Engineer: The target is an HTH GntR-type domain-containing protein from Corynebacterium: MPIIVDPFSTTPIFTQLHDSIVKAIASGELAPGTKLNSVRMVAAEFGINPATVKKAYDLLQEEGVVVTHPREGTVVARPTRATAVQRKAIAAQVETALALGKAQGMTPAQLASACSSVLASFSAS

The starting design is a 63-residue minibinder: MPTPKEAARAYYEPINRKLRALLEEARGDGELWRRLLREYRRVTREYNNLMARIERAERRAAQ

Modelled complex:
Amino acid sequence: MPIIVDPFSTTPIFTQLHDSIVKAIASGELAPGTKLNSVRMVAAEFGINPATVKKAYDLLQEEGVVVTHPREGTVVARPTRATAVQRKAIAAQVETALALGKAQGMTPAQLASACSSVLASFSAS
Amino acid sequence: MPTPKEAARAYYEPINRKLRALLEEARGDGELWRRLLREYRRVTREYNNLMARIERAERRAAQ
Repeated sequence: MPIIVDPFSTTPIFTQLHDSIVKAIASGELAPGTKLNSVRMVAAEFGINPATVKKAYDLLQEEGVVVTHPREGTVVARPTRATAVQRKAIAAQVETALALGKAQGMTPAQLASACSSVLASFSAS
Repeated sequence: MPTPKEAARAYYEPINRKLRALLEEARGDGELWRRLLREYRRVTREYNNLMARIERAERRAAQ
């Protein structure tokens, strides 16, 4: 799994795990149907509390990007059409991120370029 | 004098920073990248395990 955890980051470890997996799914590095390492394997690999890994996996499941099966473990979900609730939640997060960038002095062109660059990085998979 | 947490952080943070830089430089060299990633994960595990032991000892001393 293409996961790097930085214990010296100010970002909580569960957030780093969640974000790394979401980005890997979006880029195609983790294809639909790919089995993630178990909570215990990830916790042992990084020397972190299994509860922290489970928190990240639970959030991924709540967001519908992974599915946990009794026998298969946690598997990358096959994409479906985003629900209205999911689209609204993403729109709110995007609004907050762009608002911060504008408040820090980013121009509309800089904001648009940041979005375009991110979307392009997902297509290059 | 530094606390045990401060000492652990001071020792491991530069190593982490160097290994992350080496990982970035090794992009596209699959063999080197995988070896560096294994080393990075080992060092991260060592640090986290050490911090967990320190935290447990500090909780015990505060009781």

Where do they meet?

Analyst: At the target's N-terminal loop, out to Phe8, and at a nearby helix end around Glu45, Phe46 and Gly47. The binder's first helix faces target Asp6 and Phe8, while its second spans both patches. All structures and binding outcomes here are predictions, with no experiments behind them. Each mutant is compared with the template, the best design so far.

Engineer: What does R41D+Y47R do?

Analyst: Predicted affinity is far lower, and the binder cannot be placed reliably. In the template's second helix, Arg41 forms a salt bridge with target Glu45, and Tyr47 rests against target Pro7 and Phe8. Aspartate probably repels that glutamate, while arginine may be a poor substitute for the aromatic ring.

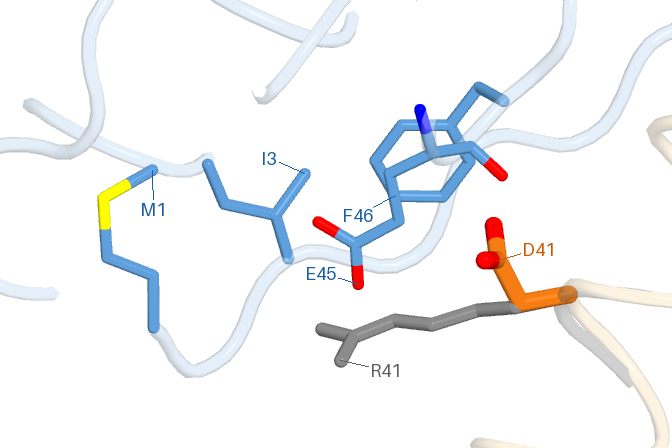
R41D laid onto the template's pose near target Met1, Ile3, Glu45 and Phe46, with the old side chain gray, the new one orange and target residues blue. Only one of the repeated predictions is pictured each time, with dashes for its possible hydrogen bonds; the text goes by what most predictions agree on, which may be fewer bonds.

Engineer: And L37V+T44W?

Analyst: This mutant is predicted to bind much more weakly, again without a trustworthy pose. On the second helix, Leu37 normally meets target Ile4, and Thr44 meets target Pro7. Valine shortens the reach, and tryptophan may be too large for threonine's space.

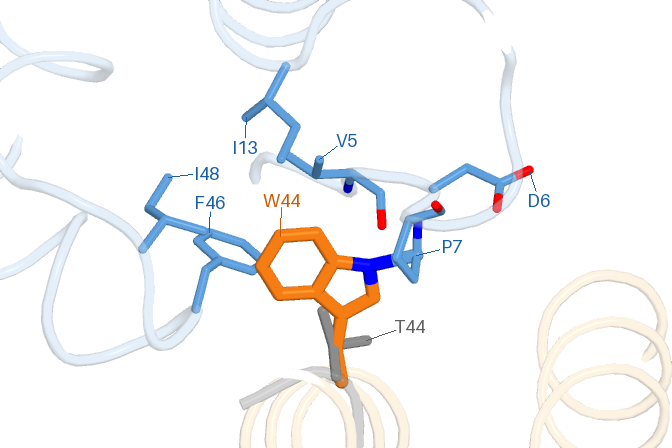
T44W with target Val5, Pro7, Phe46 and Ile48.

Engineer: How about N16L+R41F?

Analyst: Predicted affinity falls sharply, and no dependable binding arrangement emerges. The template's Asn16, on the first helix, touches target Phe8. Phenylalanine at binder position 41 cannot reproduce arginine's salt bridge or its hydrogen bonds to the target's Met1 and Ile3 backbone, a plausible cause, though leucine may contribute.

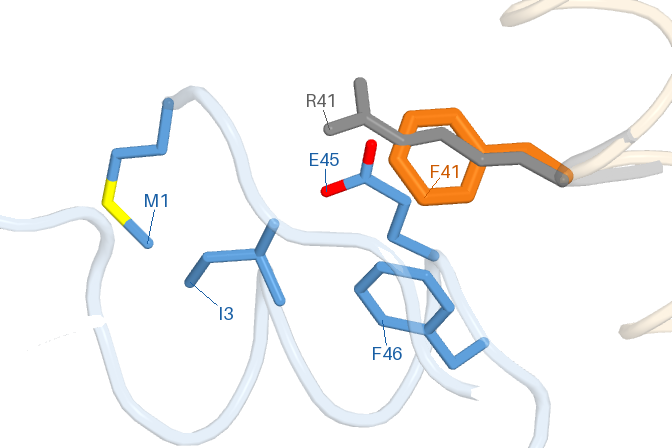
R41F laid onto the template's pose beside target Met1, Ile3, Glu45 and Phe46.

Engineer: What happens with R9N+Y47W?

Analyst: It is predicted to bind far more weakly. Binder Asn9, on the first helix, still touches target Phe8, and Trp47 keeps tyrosine's partners, target Pro7 and Phe8. Binder Arg41 loses its hydrogen bond to target Met1, but these contacts hardly explain so large a drop.

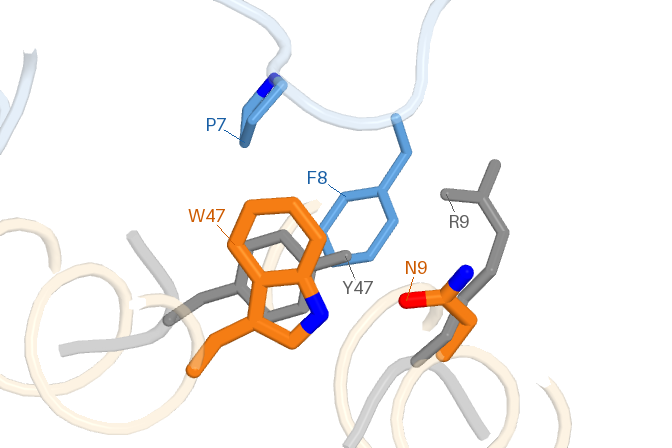
Y47W and R9N around target Pro7 and Phe8.

Engineer: And E13F+N48H?

Analyst: Predicted affinity is about the same, so the template stays. Binder Phe13 meets target Phe8, as the glutamate does. On the second helix, His48 preserves asparagine's hydrogen bond to the target's Phe46 backbone and adds contact with target Pro7 and Ile48. Binder Arg17 also pairs with target Asp6. Extra contacts evidently need not bring a gain.

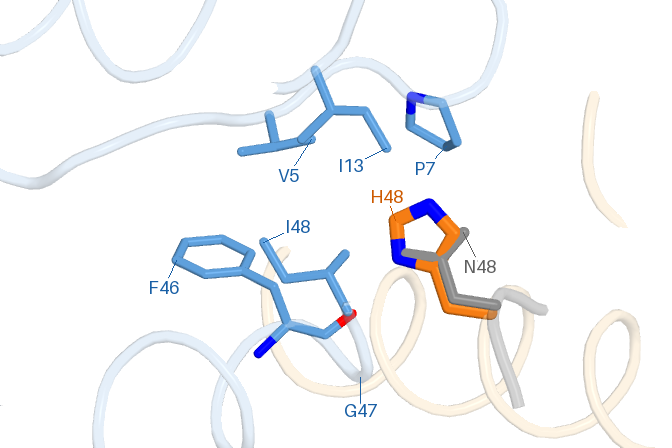
N48H among target Pro7, Phe46, Gly47 and Ile48.

Engineer: What about T44Q+R45V?

Analyst: Predicted affinity is much lower. Binder Gln44 stays against target Pro7 and adds a hydrogen bond to the target's Val5 backbone. Binder Val45 touches target Phe46 and Gly47 but lacks arginine's bond to the target's Glu45 backbone. That loss, or crowding by the longer glutamine, may outweigh the new bond.

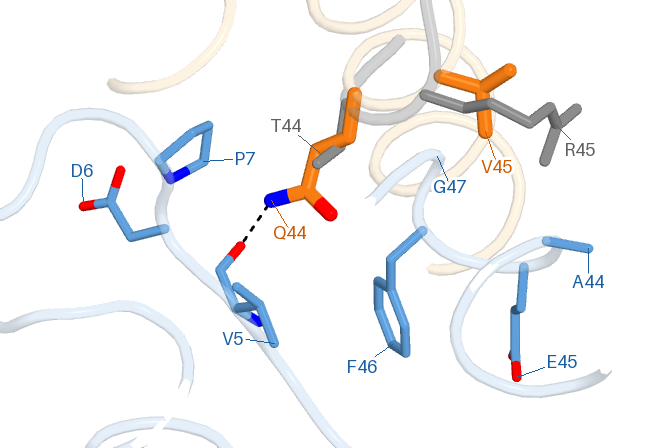
R45V and T44Q with target Val5, Pro7, Glu45 and Phe46.

Engineer: How does K5E+E25A fare?

Analyst: There is little change in predicted affinity. Neither first-helix position holds a lasting contact with the target, before or after. Binder Arg41 loses its hydrogen bond to target Ile3, which suggests that bond is dispensable.

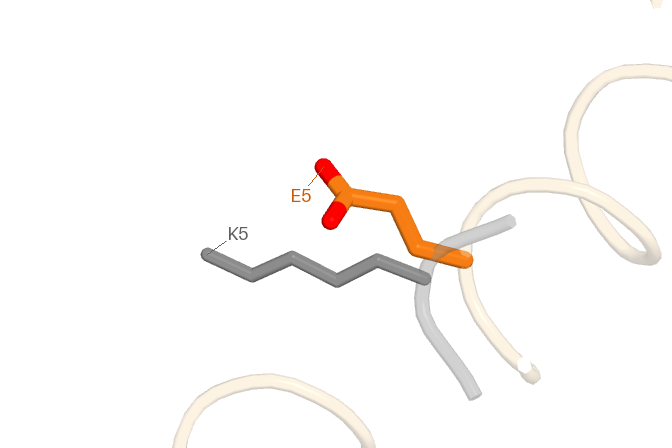
K5E, with no target residue near enough to draw.

Engineer: And R20Q+N49L?

Analyst: This mutant is predicted to bind more tightly and becomes the template. On the first helix, Gln20 replaces arginine's salt bridge to target Asp6 with a hydrogen bond, while Arg17 takes up the charge pairing. On the second, Leu49 settles against target Gly47, which asparagine only grazes. Glycine leaves its backbone accessible, so leucine may be a useful cover, but neither edit is isolated.

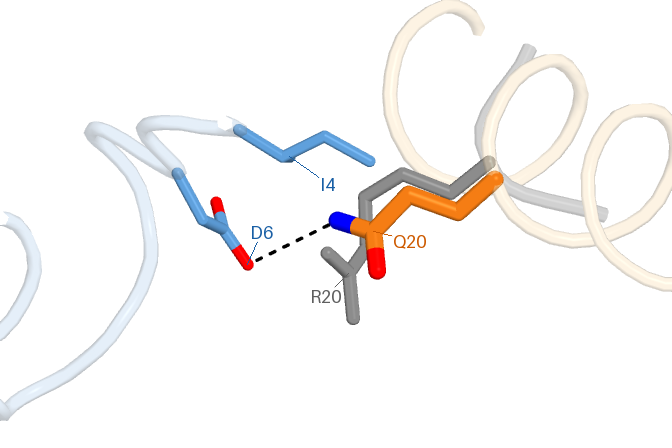
R20Q beside target Ile4 and Asp6.

Engineer: What does L37Y+T44V do on that template?

Analyst: Predicted affinity holds roughly level, and neither edit is kept. Binder Tyr37 reaches beyond target Ile4 to Pro2 and Ile3, hydrogen bonding to the loop's backbone. Binder Val44, similar in shape to threonine, retains target Pro7 and adds Phe46. Losses elsewhere may offset this, including binder Arg17's salt bridge and Tyr40's packing against target Val5.

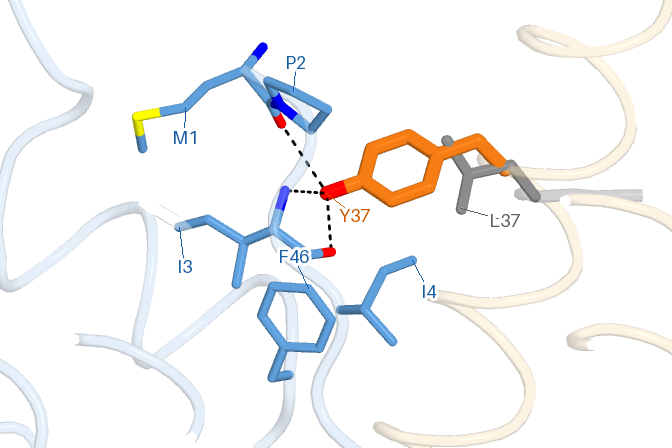
L37Y along target Met1, Pro2, Ile3 and Ile4.

Engineer: How about E13D+R45Q?

Analyst: It is predicted to bind much more weakly. Binder Asp13 still meets target Phe8, and Gln45 shifts arginine's backbone hydrogen bond from target Glu45 to Ala44. Binder Arg17 loses its bridge to target Asp6, and Trp33 its contact with target Pro2. Those losses may matter, as may removing a positive charge near the target's glutamate.

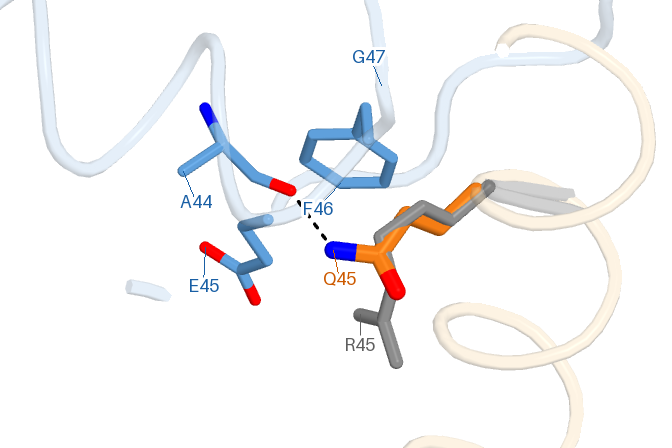
R45Q with target Ala44, Glu45, Phe46 and Gly47.

Engineer: And Y12E+R17E?

Analyst: Predicted affinity drops steeply. On the first helix, Glu12 only brushes target Phe8, where tyrosine lies snugly, and Glu17 gives up arginine's salt bridge to target Asp6. Added negative charge probably suits neither an aromatic ring nor an acidic neighbor.

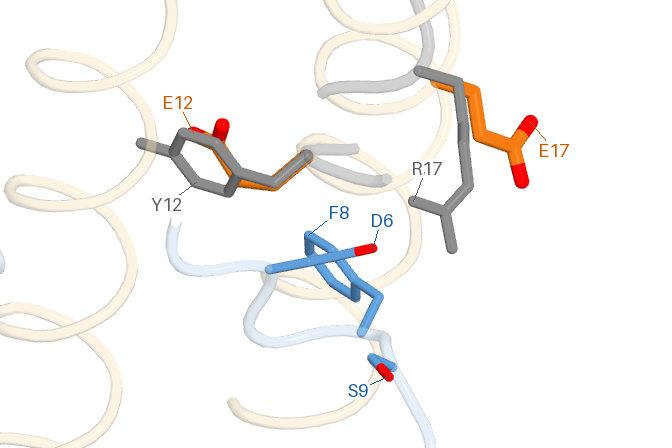
R17E and Y12E near target Asp6, Phe8 and Ser9.

Engineer: What comes of Y40I+R45V?

Analyst: Much weaker binding is predicted. The second helix's Tyr40 lies along target Ile4 and Val5 and hydrogen bonds to the latter's backbone. Isoleucine, shorter and without a hydroxyl, scarcely reaches Val5. Binder Val45 again forfeits a backbone bond, while Gln20 and Leu49 lose their holds on target Asp6 and Gly47. Both patches seem to loosen.

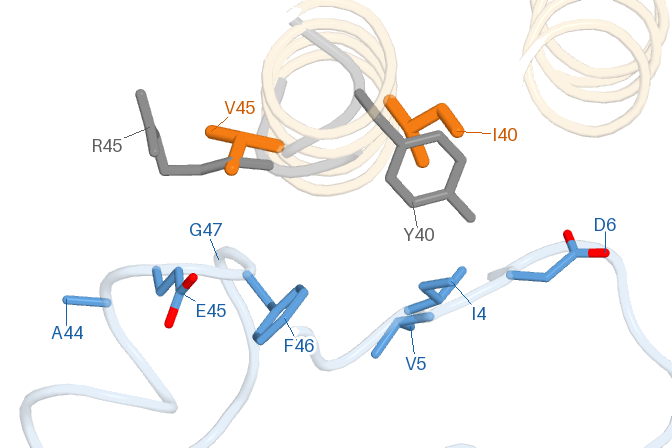
R45V and Y40I with target Ile4, Val5, Glu45 and Phe46.

Engineer: What about W33F+L37Y?

Analyst: Predicted affinity is essentially unchanged, as is the template. On the second helix, Phe33 maintains tryptophan's contact with target Pro2, so a smaller ring seems adequate. Binder Tyr37 gains a hydrogen bond to the target's Ile3 backbone as Arg41 loses its own, possibly an even trade.

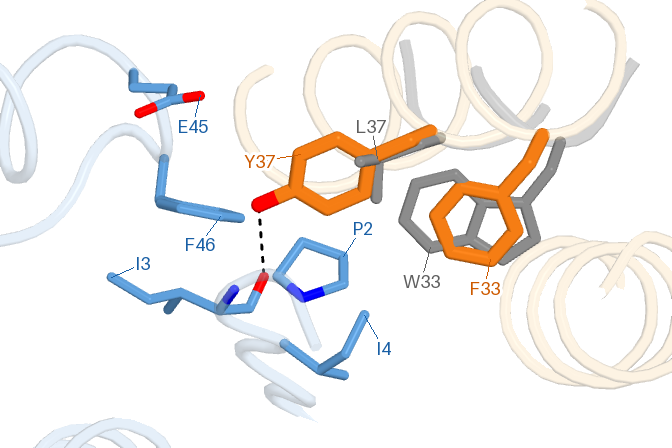
L37Y and W33F beside target Pro2, Ile3 and Ile4.

Engineer: And N16V+Y47H?

Analyst: It is predicted to bind about as tightly as the template and is not carried forward. Binder Val16 retains contact with target Phe8, and His47 with target Pro7 and Phe8. A compact side chain and a smaller ring, respectively, appear to be tolerated.

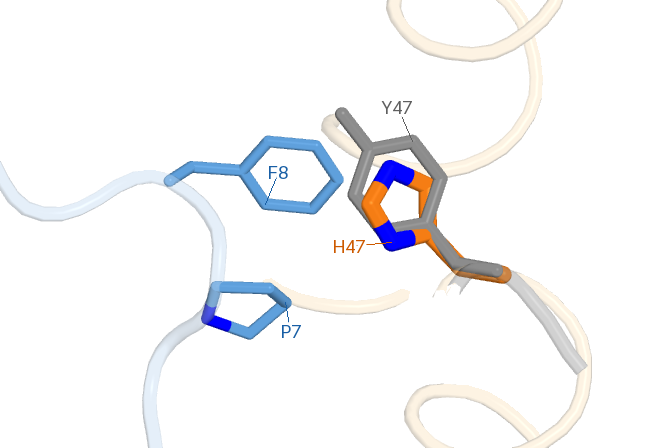
Y47H next to target Pro7 and Phe8.

Engineer: How does N16F+W33Y compare?

Analyst: Its predicted affinity is far lower. Binder Phe16 reaches target Pro7 as well as Phe8, but binder Thr44 loses that proline. Binder Tyr33 leaves target Pro2 and only skims Ile4. The new ring at position 16 may displace the target loop, although either edit could be responsible.

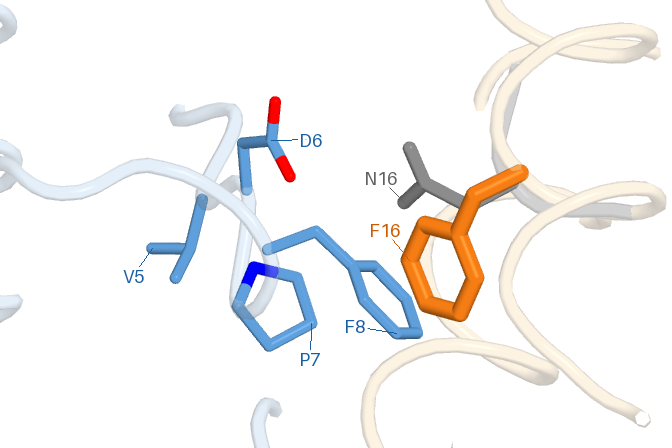
N16F with target Val5, Asp6, Pro7 and Phe8.

Engineer: What does R41F+R45M do?

Analyst: The mutant is predicted to bind far more weakly. Both new side chains still touch target Phe46, but the salt bridge to target Glu45 disappears, along with hydrogen bonds to the target's Ile3 and Glu45 backbone. Nonpolar contact alone seems unable to replace this pair of arginines.

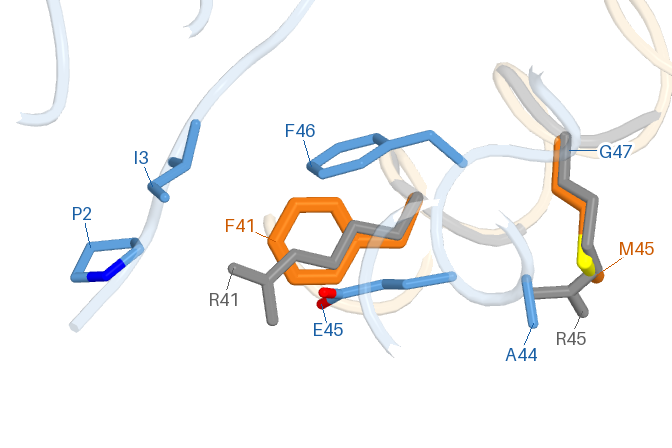
R41F and R45M near target Ile3, Glu45, Phe46 and Gly47.

Engineer: And N16A+Q20R?

Analyst: Predicted affinity is higher, so both edits enter the template. Binder Ala16 still touches target Phe8, and the restored Arg20 leans against target Ile4 in place of glutamine's hydrogen bond to Asp6. Alanine favors helices and may leave the target's ring more room, while arginine's long stem offers nonpolar surface. Their shares cannot be separated.

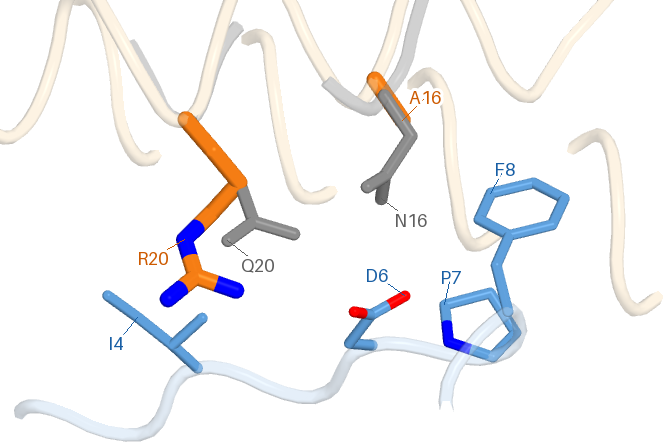
N16A and Q20R with target Ile4, Asp6, Pro7 and Phe8.

Engineer: How about R27K+L37Y?

Analyst: It is predicted to bind more tightly and takes over as the template. Binder position 27, in a loop, has no persistent target contact with either side chain. Binder Tyr37 covers target Pro2, Ile3 and Ile4, replacing Arg41 as the hydrogen-bond partner of Ile3, and binder Asn48 gains contact with target Ile48. Tyrosine looks the likelier contributor, but its earlier pairings show no gain, so any benefit seems to depend on the surrounding sequence.

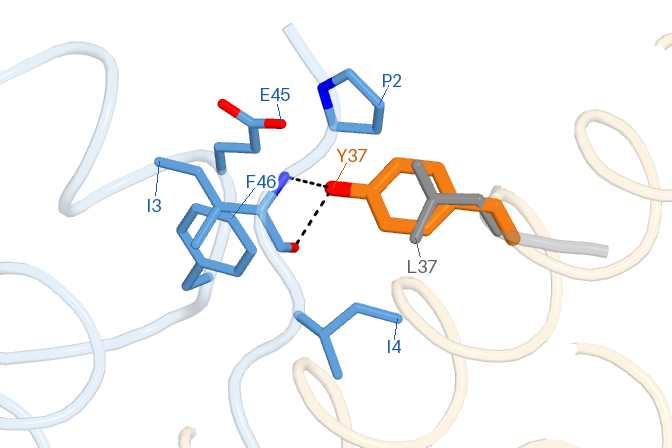
L37Y with target Pro2, Ile3, Ile4 and Phe46.

Engineer: What happens with T44F+L49R?

Analyst: Predicted affinity is much lower. Binder Phe44 touches target Val5 and Phe46 as well as Pro7, but binder Tyr40 no longer lies against target Ile4 and Val5. Binder Arg49 makes only glancing contact with target Gly47, which leucine covers. The bulky ring may crowd out its neighbor, consistent with the other mutants that enlarge position 44.

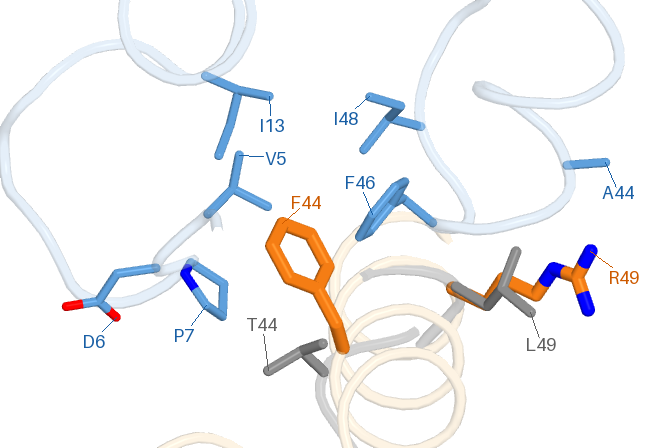
T44F and L49R among target Val5, Pro7, Ala44 and Phe46.

Engineer: Which design comes out best overall?

Analyst: The one carrying N16A+R27K+L37Y+N49L, with position 20 back at its original arginine. It is predicted to bind far more tightly than the start, with a confidently modelled interface. Its sequence is: MPTPKEAARAYYEPIARKLRALLEEAKGDGELWRRLYREYRRVTREYNLLMARIERAERRAAQ

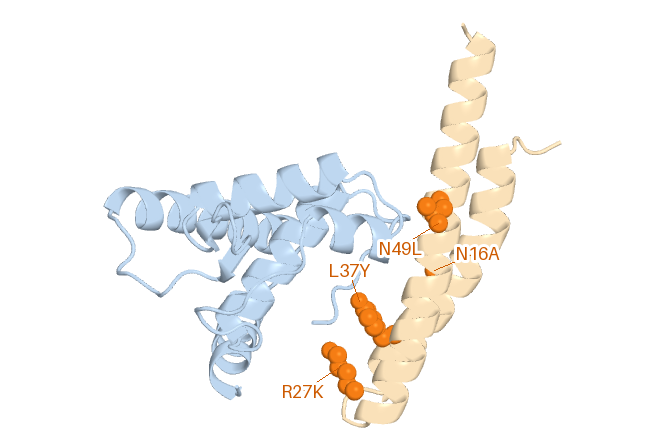
The final complex, with the target pale blue, the binder pale orange and side chains that differ from the start as orange spheres.

Engineer: So what does this target want from a binder?

Analyst: Along the target's N-terminal loop, the predictions favor tyrosines at binder positions 37 and 40, which combine ring contact with hydrogen bonds to exposed backbone. Around target Pro7 and Phe8, they favor compact residues, alanine at binder position 16 and threonine or valine at 44, plus a modest ring, tyrosine or histidine, at 47.

They also favor positive charge facing the target's acids. In the final design, Arg17 and Arg20 both pair with target Asp6, and Arg41 with target Glu45. At the target's helix end, binder Arg45 and Asn48 hydrogen bond to backbone, while nonpolar Leu49 covers target Gly47.

The predictions argue against acidic residues at binder positions 17 and 41, bulk at 16 and 44, and giving up Tyr40, Arg41 or Arg45. Since every mutant pairs its edits, these preferences for individual positions remain inferences.